Substitutions in a minibinder against a bacterial spore coat protein

Target, a bacterial spore coat protein (possibly one domain of it): MTMQRFALHETMETHELLNLKTVNLLKSKLMQGVVFDQDLKQLLEKDVQQSLIDIQDLQRLLASTRTDKEGAEMNEQ

Starting binder: SKEKEEIRALRDEIVDRIESDLAEVADDDGPVARIYKRHLRSSLTIANFIAKRGFETSSVEIARMYYAIMEILFIP

Co-folded model of the target and the binder:
Amino acid sequence: MTMQRFALHETMETHELLNLKTVNLLKSKLMQGVVFDQDLKQLLEKDVQQSLIDIQDLQRLLASTRTDKEGAEMNEQ
Amino acid sequence: SKEKEEIRALRDEIVDRIESDLAEVADDDGPVARIYKRHLRSSLTIANFIAKRGFETSSVEIARMYYAIMEILFIP
Repeated sequence: MTMQRFALHETMETHELLNLKTVNLLKSKLMQGVVFDQDLKQLLEKDVQQSLIDIQDLQRLLASTRTDKEGAEMNEQ
Repeated sequence: SKEKEEIRALRDEIVDRIESDLAEVADDDGPVARIYKRHLRSSLTIANFIAKRGFETSSVEIARMYYAIMEILFIP
């Protein structure tokens, strides 16, 4: 745990957060499937909807970083 | 009770970690940091709700299961 905490805090990169949010989306969807508490299901659904938006935003940011780093725009030509 | 104390310990471990992470990035207003802080606040809401249900039902087993899922998947 300790080794990952400093990476999330000081150098939380778009890639690392995208991976975190992708796993969290799966976690929230799985919990929805085994939870019968309607209030908890609503909280998990809210988290799923926000995570979908956050993932799109992170993917956009990551694509911008790739363009600067690897010339991703040239590959799309 | 023993059950409620155990549920409190589970909550405190996760909540303390989340609150520490929030404090470390509190002054960062960049777009990635905003998404990360929103993630942490959502996690905190869910963690506190799980504890509330555990207290109401006195079910350590349900609380442990839900917290284990949160902890395993929130920790890359």

Every structure described here was a computer model, and every binding outcome was predicted from those models rather than measured.

Step 1. The starting binder, as the current lead, received p.Glu24Tyr and p.His39Asn. Glu24, in helix 1, had no steady target contact, while His39, in helix 2, lay against target Leu20 and Lys21 and hydrogen-bonded to the lysine. The predicted outcome was a large loss of affinity, and the pair was dropped. Tyr24 stayed clear of the target, and Asn39 held on to Lys21 but lost Leu20. The smaller amide probably could not cover the leucine as the ring had.

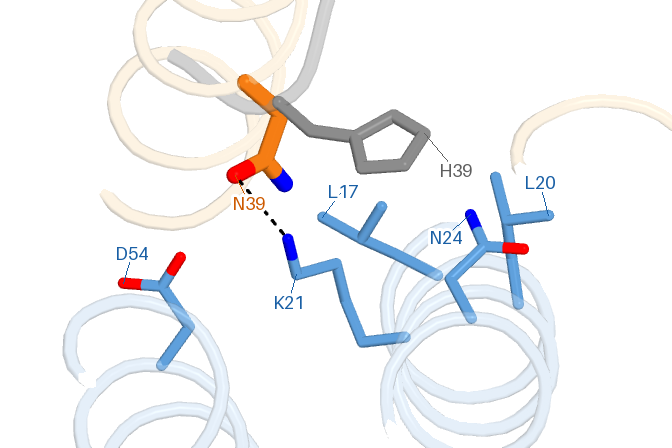
The p.His39Asn site with target Leu20, Lys21 and Asn24; in the close-ups, old side chains are gray, new ones orange and target residues blue. In every panel, a dashed line is a polar contact in that particular model; only those that persist from model to model count as bonds in the text.

Step 2. Next, p.Glu24Asn was paired with p.Ile35Leu. Binder Glu24 was outside the interface, whereas Ile35, in helix 2, nestled among target Leu17, Asp54 and Leu58. Predicted binding deteriorated, so the current lead stood. Asn24 touched nothing on the target, and Leu35 traded Leu17 for Asp57. Leucine branches farther from the backbone than isoleucine, which may have made it a poorer fit between the target's leucines.

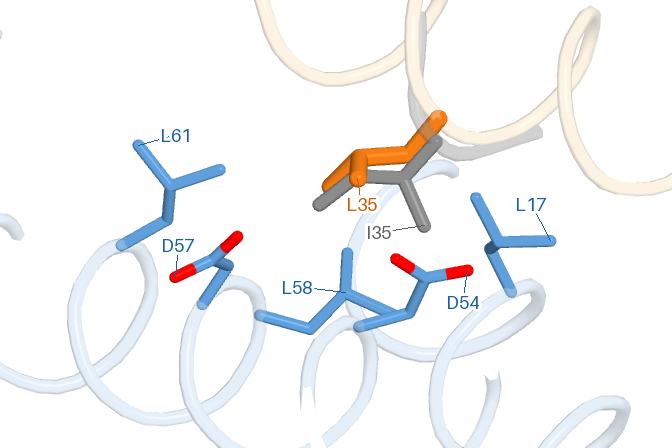
The p.Ile35Leu site with target Leu17, Asp54, Asp57 and Leu58.

Step 3. This step combined p.Phe74Tyr and p.Ile75Lys. Binder Phe74, in helix 3, rested on target Asn24, and Ile75, in the terminal loop, had no lasting contact. In the modelling the pair appeared neutral, and it was not kept. Neither new residue engaged the target. The binder shifted, bringing its Ile46 onto target Asp47 and its Ile50 onto Leu40, while its Tyr66 left Val35 and Leu40. These gains and losses may have cancelled.

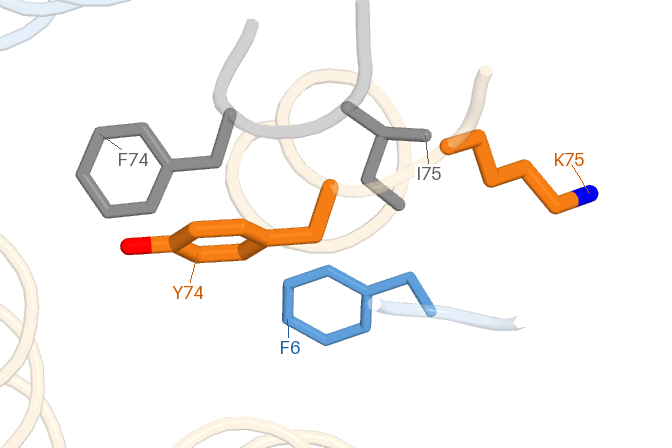
The p.Phe74Tyr and p.Ile75Lys sites with target Phe6, the old binder overlaid on the new pose.

Step 4. Both p.Ile35Arg and p.Thr45Met fell in helix 2. Binder Ile35 touched target Leu17, Asp54 and Leu58, and Thr45 only grazed Leu43. In silico, affinity declined steeply relative to the current lead, and the variant was discarded. Met45 found no partner. Arg35 formed a salt bridge with Asp57 and kept Leu58, but lost Leu17 and Asp54. An ion pair was probably poor compensation for a snug hydrophobic fit.

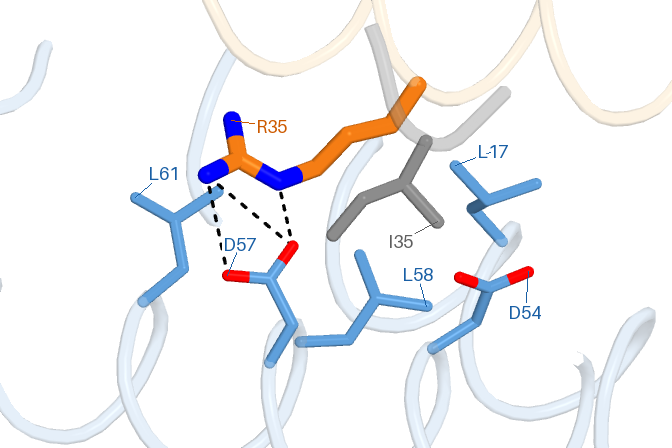
The p.Ile35Arg site with target Leu17, Asp54, Asp57 and Leu58.

Step 5. Helix 2 next took p.Arg38Leu and p.Ile46Val. Binder Arg38 lay along target Gln50 and formed a salt bridge with Asp54, while Ile46 brushed Leu40, Leu43 and Leu44. The prediction was a loss of affinity, and neither substitution went forward. Leu38 hardly reached Gln50 or Asp54, Val46 lost touch with the target, and the binder shifted. Losing the charge pair was a likely cost, although shortening residue 46 could also have mattered.

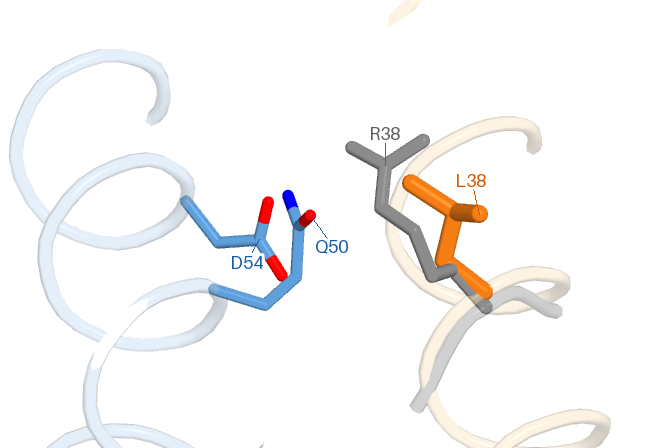
The p.Arg38Leu site with target Gln50 and Asp54.

Step 6. Here p.Phe49Val came with p.Ile75Leu. Binder Phe49, in helix 2, spread across target Asp37, Asp39, Leu40 and Leu43, and Ile75 lay free. Modelled binding weakened, leaving the current lead in place. Leu75 was also free, and Val49 reached only Leu43. Elsewhere, binder Ser42 lost its hydrogen bond to target Asp47 and His39 left Leu20. Valine seemed too small for the surface the ring had covered.

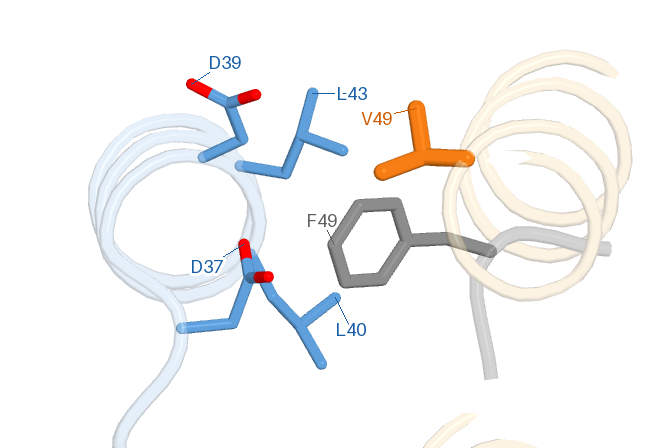
The p.Phe49Val site with target Asp37, Asp39, Leu40 and Leu43.

Step 7. The substitutions were p.Phe49Trp and p.Tyr66Lys. Binder Phe49 covered target Asp37, Asp39, Leu40 and Leu43, and Tyr66, in helix 3, leaned on Val35 and Leu40. The calculations suggested no real effect on binding, and the pair was set aside. Trp49 retained Asp39, Leu40 and Leu43, whereas Lys66 made no steady contact. Binder Ile46 picked up target Asp47, and Ile72 picked up Met31. A larger aromatic ring thus seemed acceptable at 49, though opposing effects could have been hidden.

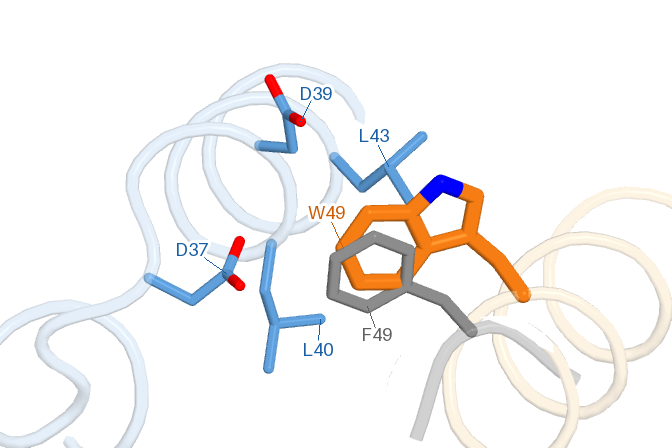
The p.Phe49Trp site with target Asp37, Asp39, Leu40 and Leu43.

Step 8. Two helix 2 rings were exchanged in p.His39Met and p.Phe49Leu. Binder His39 had bridged target Leu20 and Lys21, and Phe49 had covered the patch around Leu40. Computed affinity fell below that of the current lead, which was retained. Met39 touched Leu17, Leu20 and Lys21 but lacked the hydrogen bond to the lysine. Leu49 reached the same residues as tryptophan had, and binder Ser42 lost its bond to target Asp47. Nonpolar contact alone apparently did not replace what one or both rings supplied.

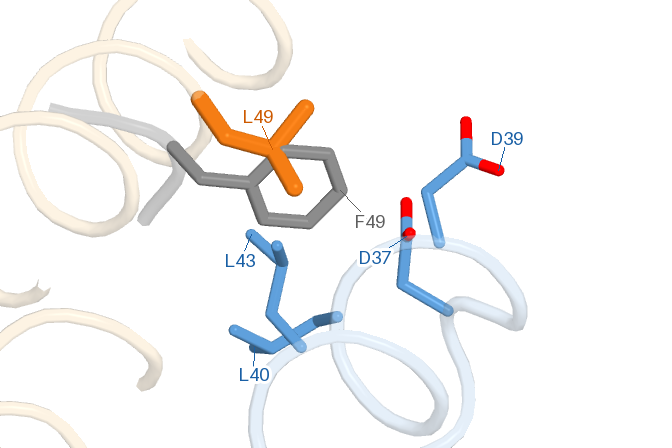
The p.Phe49Leu site with target Asp37, Asp39, Leu40 and Leu43.

Step 9. This variant carried p.Glu24Leu and p.Ile75Val, at binder positions with no steady target contact. The predicted outcome was essentially unchanged affinity, and the current lead stayed. Neither new side chain engaged the target. This tolerance hinted that the losses in steps 1 and 2 had come mainly from positions 39 and 35, although different residues had occupied position 24 there.

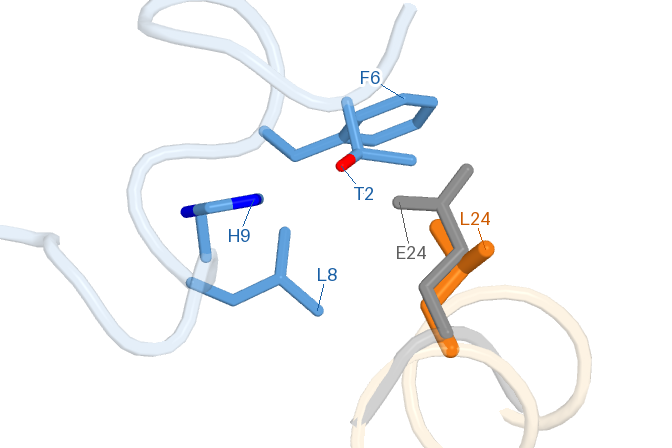
The p.Glu24Leu site with target Thr2, Phe6, Leu8 and His9.

Step 10. In this step p.Ser20Ala accompanied p.Ile69Thr. Binder Ser20, in helix 1, did not touch the target, and Ile69, in helix 3, sat against target Met31. Predicted binding improved, and the variant became the current lead. Ala20 stayed off the interface, while Thr69 lay against Lys27 and hydrogen-bonded to it. The pose shifted, so that binder Ile46 met target Asp47, Ile50 met Leu40 and Ile62 met Val34, while Tyr66 left Val35 and Leu40. The new hydroxyl may have helped, as may alanine's preference for helices, but the two effects could not be separated.

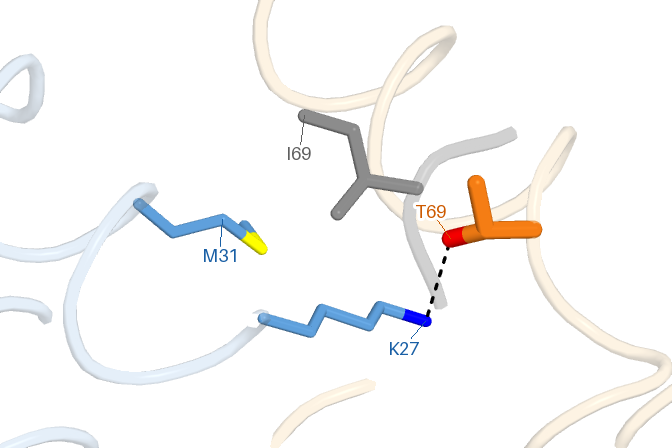
The p.Ile69Thr site with target Lys27 and Met31.

Step 11. Threonines were introduced by p.Ser42Thr and p.Ala63Thr. Binder Ser42, in helix 2, hydrogen-bonded to target Asp47, and Ala63, in helix 3, had no target contact. According to the models the pair appeared to boost binding, and it was carried forward into the current lead. Thr42 pressed against Asp47 without the hydrogen bond, and Thr63 made no contact. The binder moved again: its Ile46 reached target Leu44, its Arg53 closed in on Asp39, and its Tyr66 left Lys27 to hydrogen-bond with Asp37. Binder Ile62 lost target Val34, and Thr69 now rested on Met31. The gain may have reflected this overall reseating more than either threonine's own contacts.

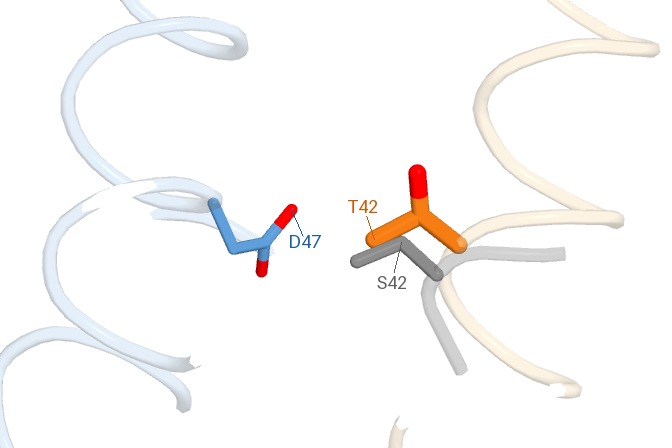
The p.Ser42Thr site with target Asp47.

Step 12. The current lead then received p.His39Tyr and p.Leu73Gln. Binder His39 now touched target Asn24 as well as Leu20 and Lys21, still hydrogen-bonding to the lysine, and Leu73, in helix 3, lay on Lys27 and Met31. In silico, affinity dropped far below that of the current lead, and the pair was rejected. Tyr39 kept the same neighbors but not the hydrogen bond, and Gln73 moved to Leu20. As the pose shifted, binder Tyr66 lost target Asp37 and Thr69 lost Met31. Giving up a polar bond and a hydrophobic anchor together could explain the decline.

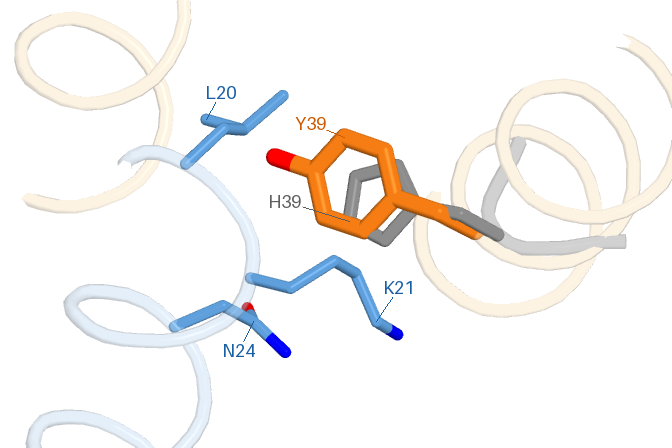
The p.His39Tyr site with target Leu20, Lys21 and Asn24.

Step 13. Helix 3 took both p.Tyr66His and p.Leu73Gly. Binder Tyr66 lay against target Asp37 and hydrogen-bonded to it, and Leu73 covered Lys27 and Met31. A loss of affinity was predicted, and neither was kept. In a shifted pose, His66 sat by Met31 and Leu44, and Gly73 merely skimmed Leu20. Histidine probably lacked the reach to Asp37, while glycine offered no side chain to bury and tends to destabilize helices.

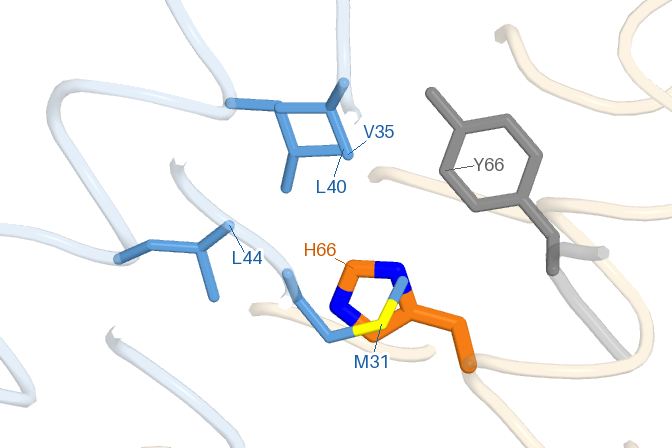
The p.Tyr66His site with target Met31, Val35, Leu40 and Leu44, the old binder overlaid on the new pose.

Step 14. Next came p.Asp28Thr with p.Arg38Ser. Binder Asp28, in a loop, had no target contact, and Arg38 lay along target Gln50 and paired with Asp54. Modelled binding deteriorated sharply, so the current lead remained. Neither new residue reached the target. The binder shifted, its Ile46 leaving target Leu44 and its Tyr66 losing the bond to Asp37. Together with step 5, this suggested that arginine's length and charge both suited position 38.

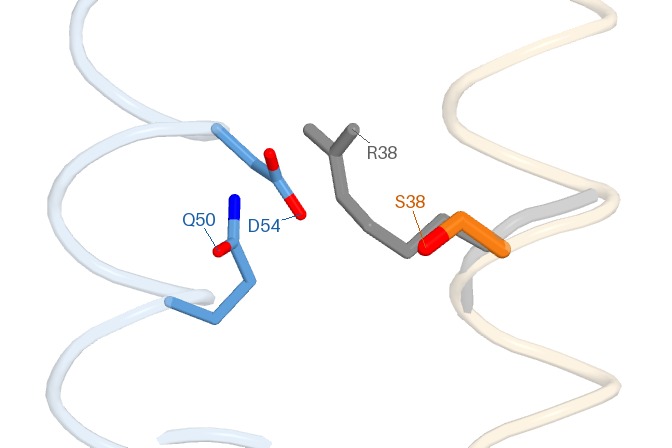
The p.Arg38Ser site with target Gln50 and Asp54.

Step 15. The substitutions p.Ile35Phe and p.Arg53Met lay toward opposite ends of helix 2. Binder Ile35 fitted among target Leu17, Asp54 and Leu58, and Arg53 formed salt bridges with Asp37 and Asp39. By prediction, the pair appeared to compromise binding severely, and it was discarded. The binder could not be placed reliably, so no new contacts could be read. Phenylalanine may have crowded its site, and methionine had no charge to offer the aspartates.

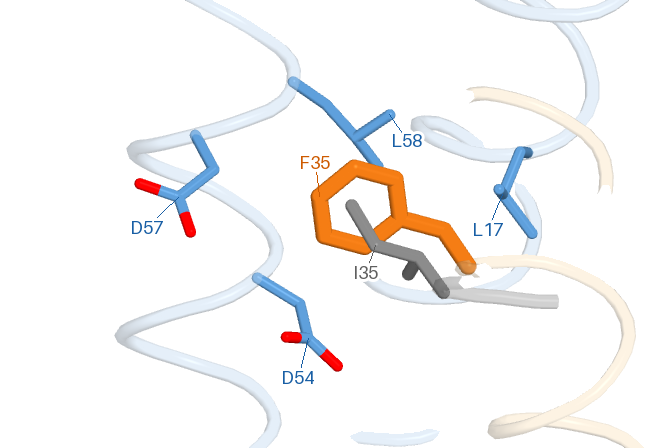
The p.Ile35Phe site with target Leu17, Asp54, Asp57 and Leu58.

Step 16. This step joined p.Tyr36Trp to p.His39Glu. Binder Tyr36, in helix 2, rested on target Leu17, and His39 spanned Leu20, Lys21 and Asn24. Computed affinity was much lower than that of the current lead, which stood. The pose shifted, though Trp36 still touched Leu17. Glu39 gained a salt bridge to Lys21 and a hydrogen bond to Asn24, but it lost Leu20 and sat close to target Asp47. Like-charge repulsion and lost nonpolar contact may have outweighed the new bonds.

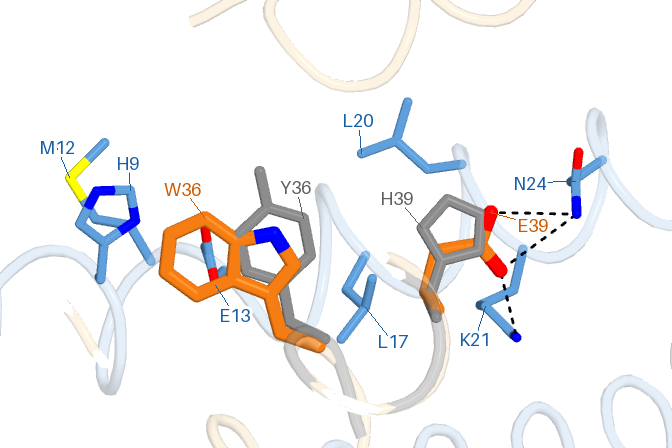
The p.His39Glu and p.Tyr36Trp sites with target Leu17, Leu20, Lys21 and Asn24.

Step 17. Here p.Val32Glu was combined with p.Ile35Leu. Binder Val32, early in helix 2, touched target Thr14, and Ile35 touched Leu17, Asp54 and Leu58. The predicted outcome was a large loss of affinity, and the variant was dropped. Both new side chains contacted only Leu17, displacing binder Tyr36 from it, and binder His39 lost target Leu20 and its bond to Lys21. As in step 2, leucine failed to span Leu17 and Leu58, and a charge beside this oily patch probably added to the cost.

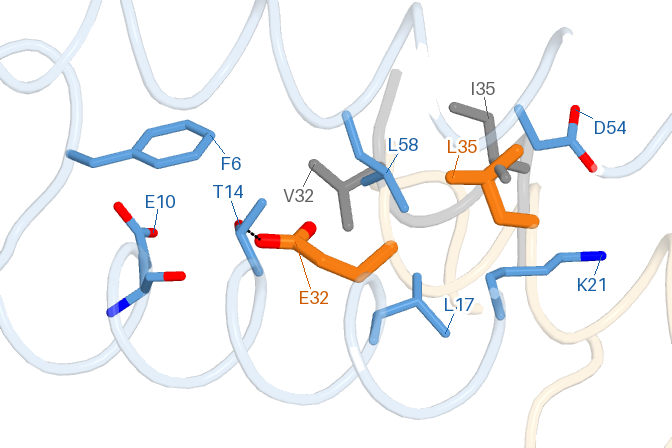
The p.Ile35Leu and p.Val32Glu sites with target Thr14, Leu17, Asp54 and Leu58.

Step 18. The pair was p.Asp27Trp and p.Tyr36Ile. Binder Asp27, in a loop, was off the interface, and Tyr36 lay on target Leu17. Predicted binding worsened greatly, and neither substitution was retained. Trp27 made no contact, while Ile36 kept Leu17 and added Phe6. These local contacts did not explain the result, but the binder also shifted, pulling its His39 off target Leu20 and its Ile46 off Leu44.

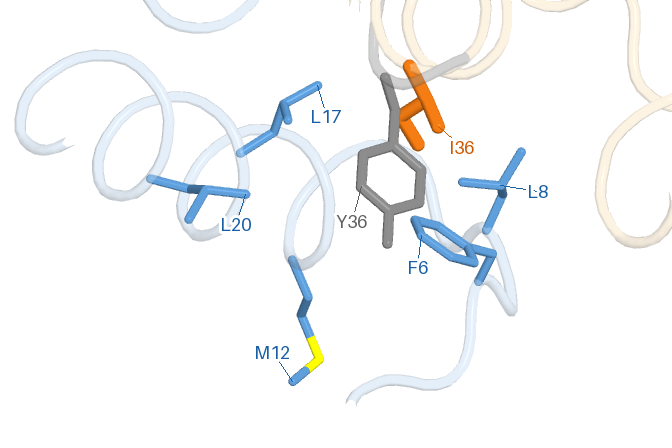
The p.Tyr36Ile site with target Phe6, Leu17 and Leu20.

Step 19. Adjacent helix 2 residues were changed by p.Phe49Leu and p.Ile50Phe. Binder Phe49 covered target Asp39, Leu40 and Leu43, and Ile50 touched Leu40. In the models this appeared to weaken binding greatly, and the current lead was kept. Leu49 lost Leu43, while Phe50 reached Met31, Val35 and Leu40. The pose shifted, with binder Tyr66 leaving target Asp37 and Thr69 leaving Met31. The relocated ring may have pushed helix 3 aside while leaving Leu43 less well covered.

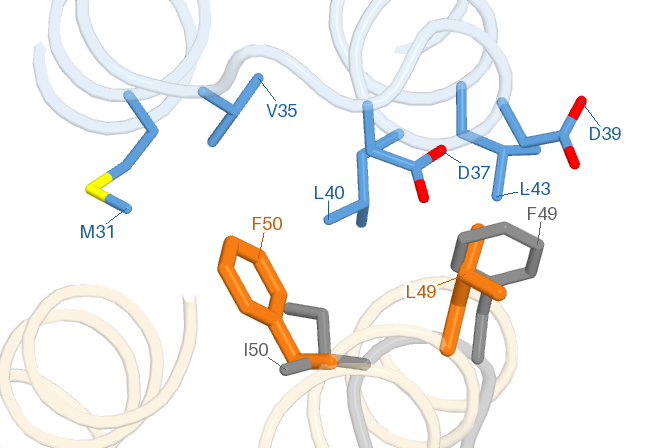
The p.Phe49Leu and p.Ile50Phe sites with target Met31, Val35, Leu40 and Leu43.

The best design overall was the one from step 11, carrying p.Ser20Ala, p.Ser42Thr, p.Ala63Thr and p.Ile69Thr. It was predicted to bind far better than the starting binder, with a confidently modelled interface.

Final binder: SKEKEEIRALRDEIVDRIEADLAEVADDDGPVARIYKRHLRTSLTIANFIAKRGFETSSVEITRMYYATMEILFIP

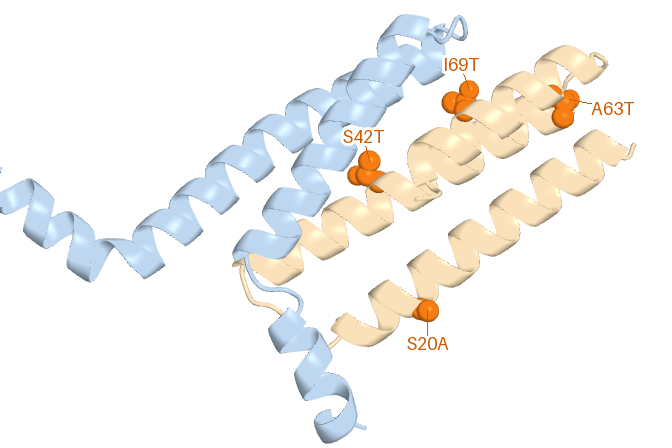
The final complex, with the target in pale blue, the binder in pale orange and the side chains that differ from the start as orange spheres.

Since substitutions always came in pairs, the preferences of single positions remained inferences. The predictions favored a binder whose helix 2 matched the target's leucines with well-fitting nonpolar side chains: Ile35 between target Leu17 and Leu58, Pro31, Val32 and Tyr36 around it, Ile46 on Leu44 and Ile50 on Leu40. Binder position 49 seemed to need an aromatic ring over target Leu40 and Leu43. They also favored long, positive side chains opposite the target's aspartates, with Arg38 at Asp54 and Arg53 at Asp37 and Asp39. At binder position 39, only histidine both covered target Leu20 and hydrogen-bonded to Lys21.

The predicted gains came with modest changes that left these anchors intact, including Thr42 against target Asp47 and Thr69 beside Met31. In that arrangement, helix 3 contributed Tyr66 at target Asp37, and Ile72 and Leu73 at Lys27 and Met31. The predictions argued against reshaping or charging binder position 35, removing either arginine, putting an acid at 39, shrinking 49, or making 73 polar or tiny. Even a new salt bridge did not rescue predicted affinity when it came at the expense of contact with the target's leucines.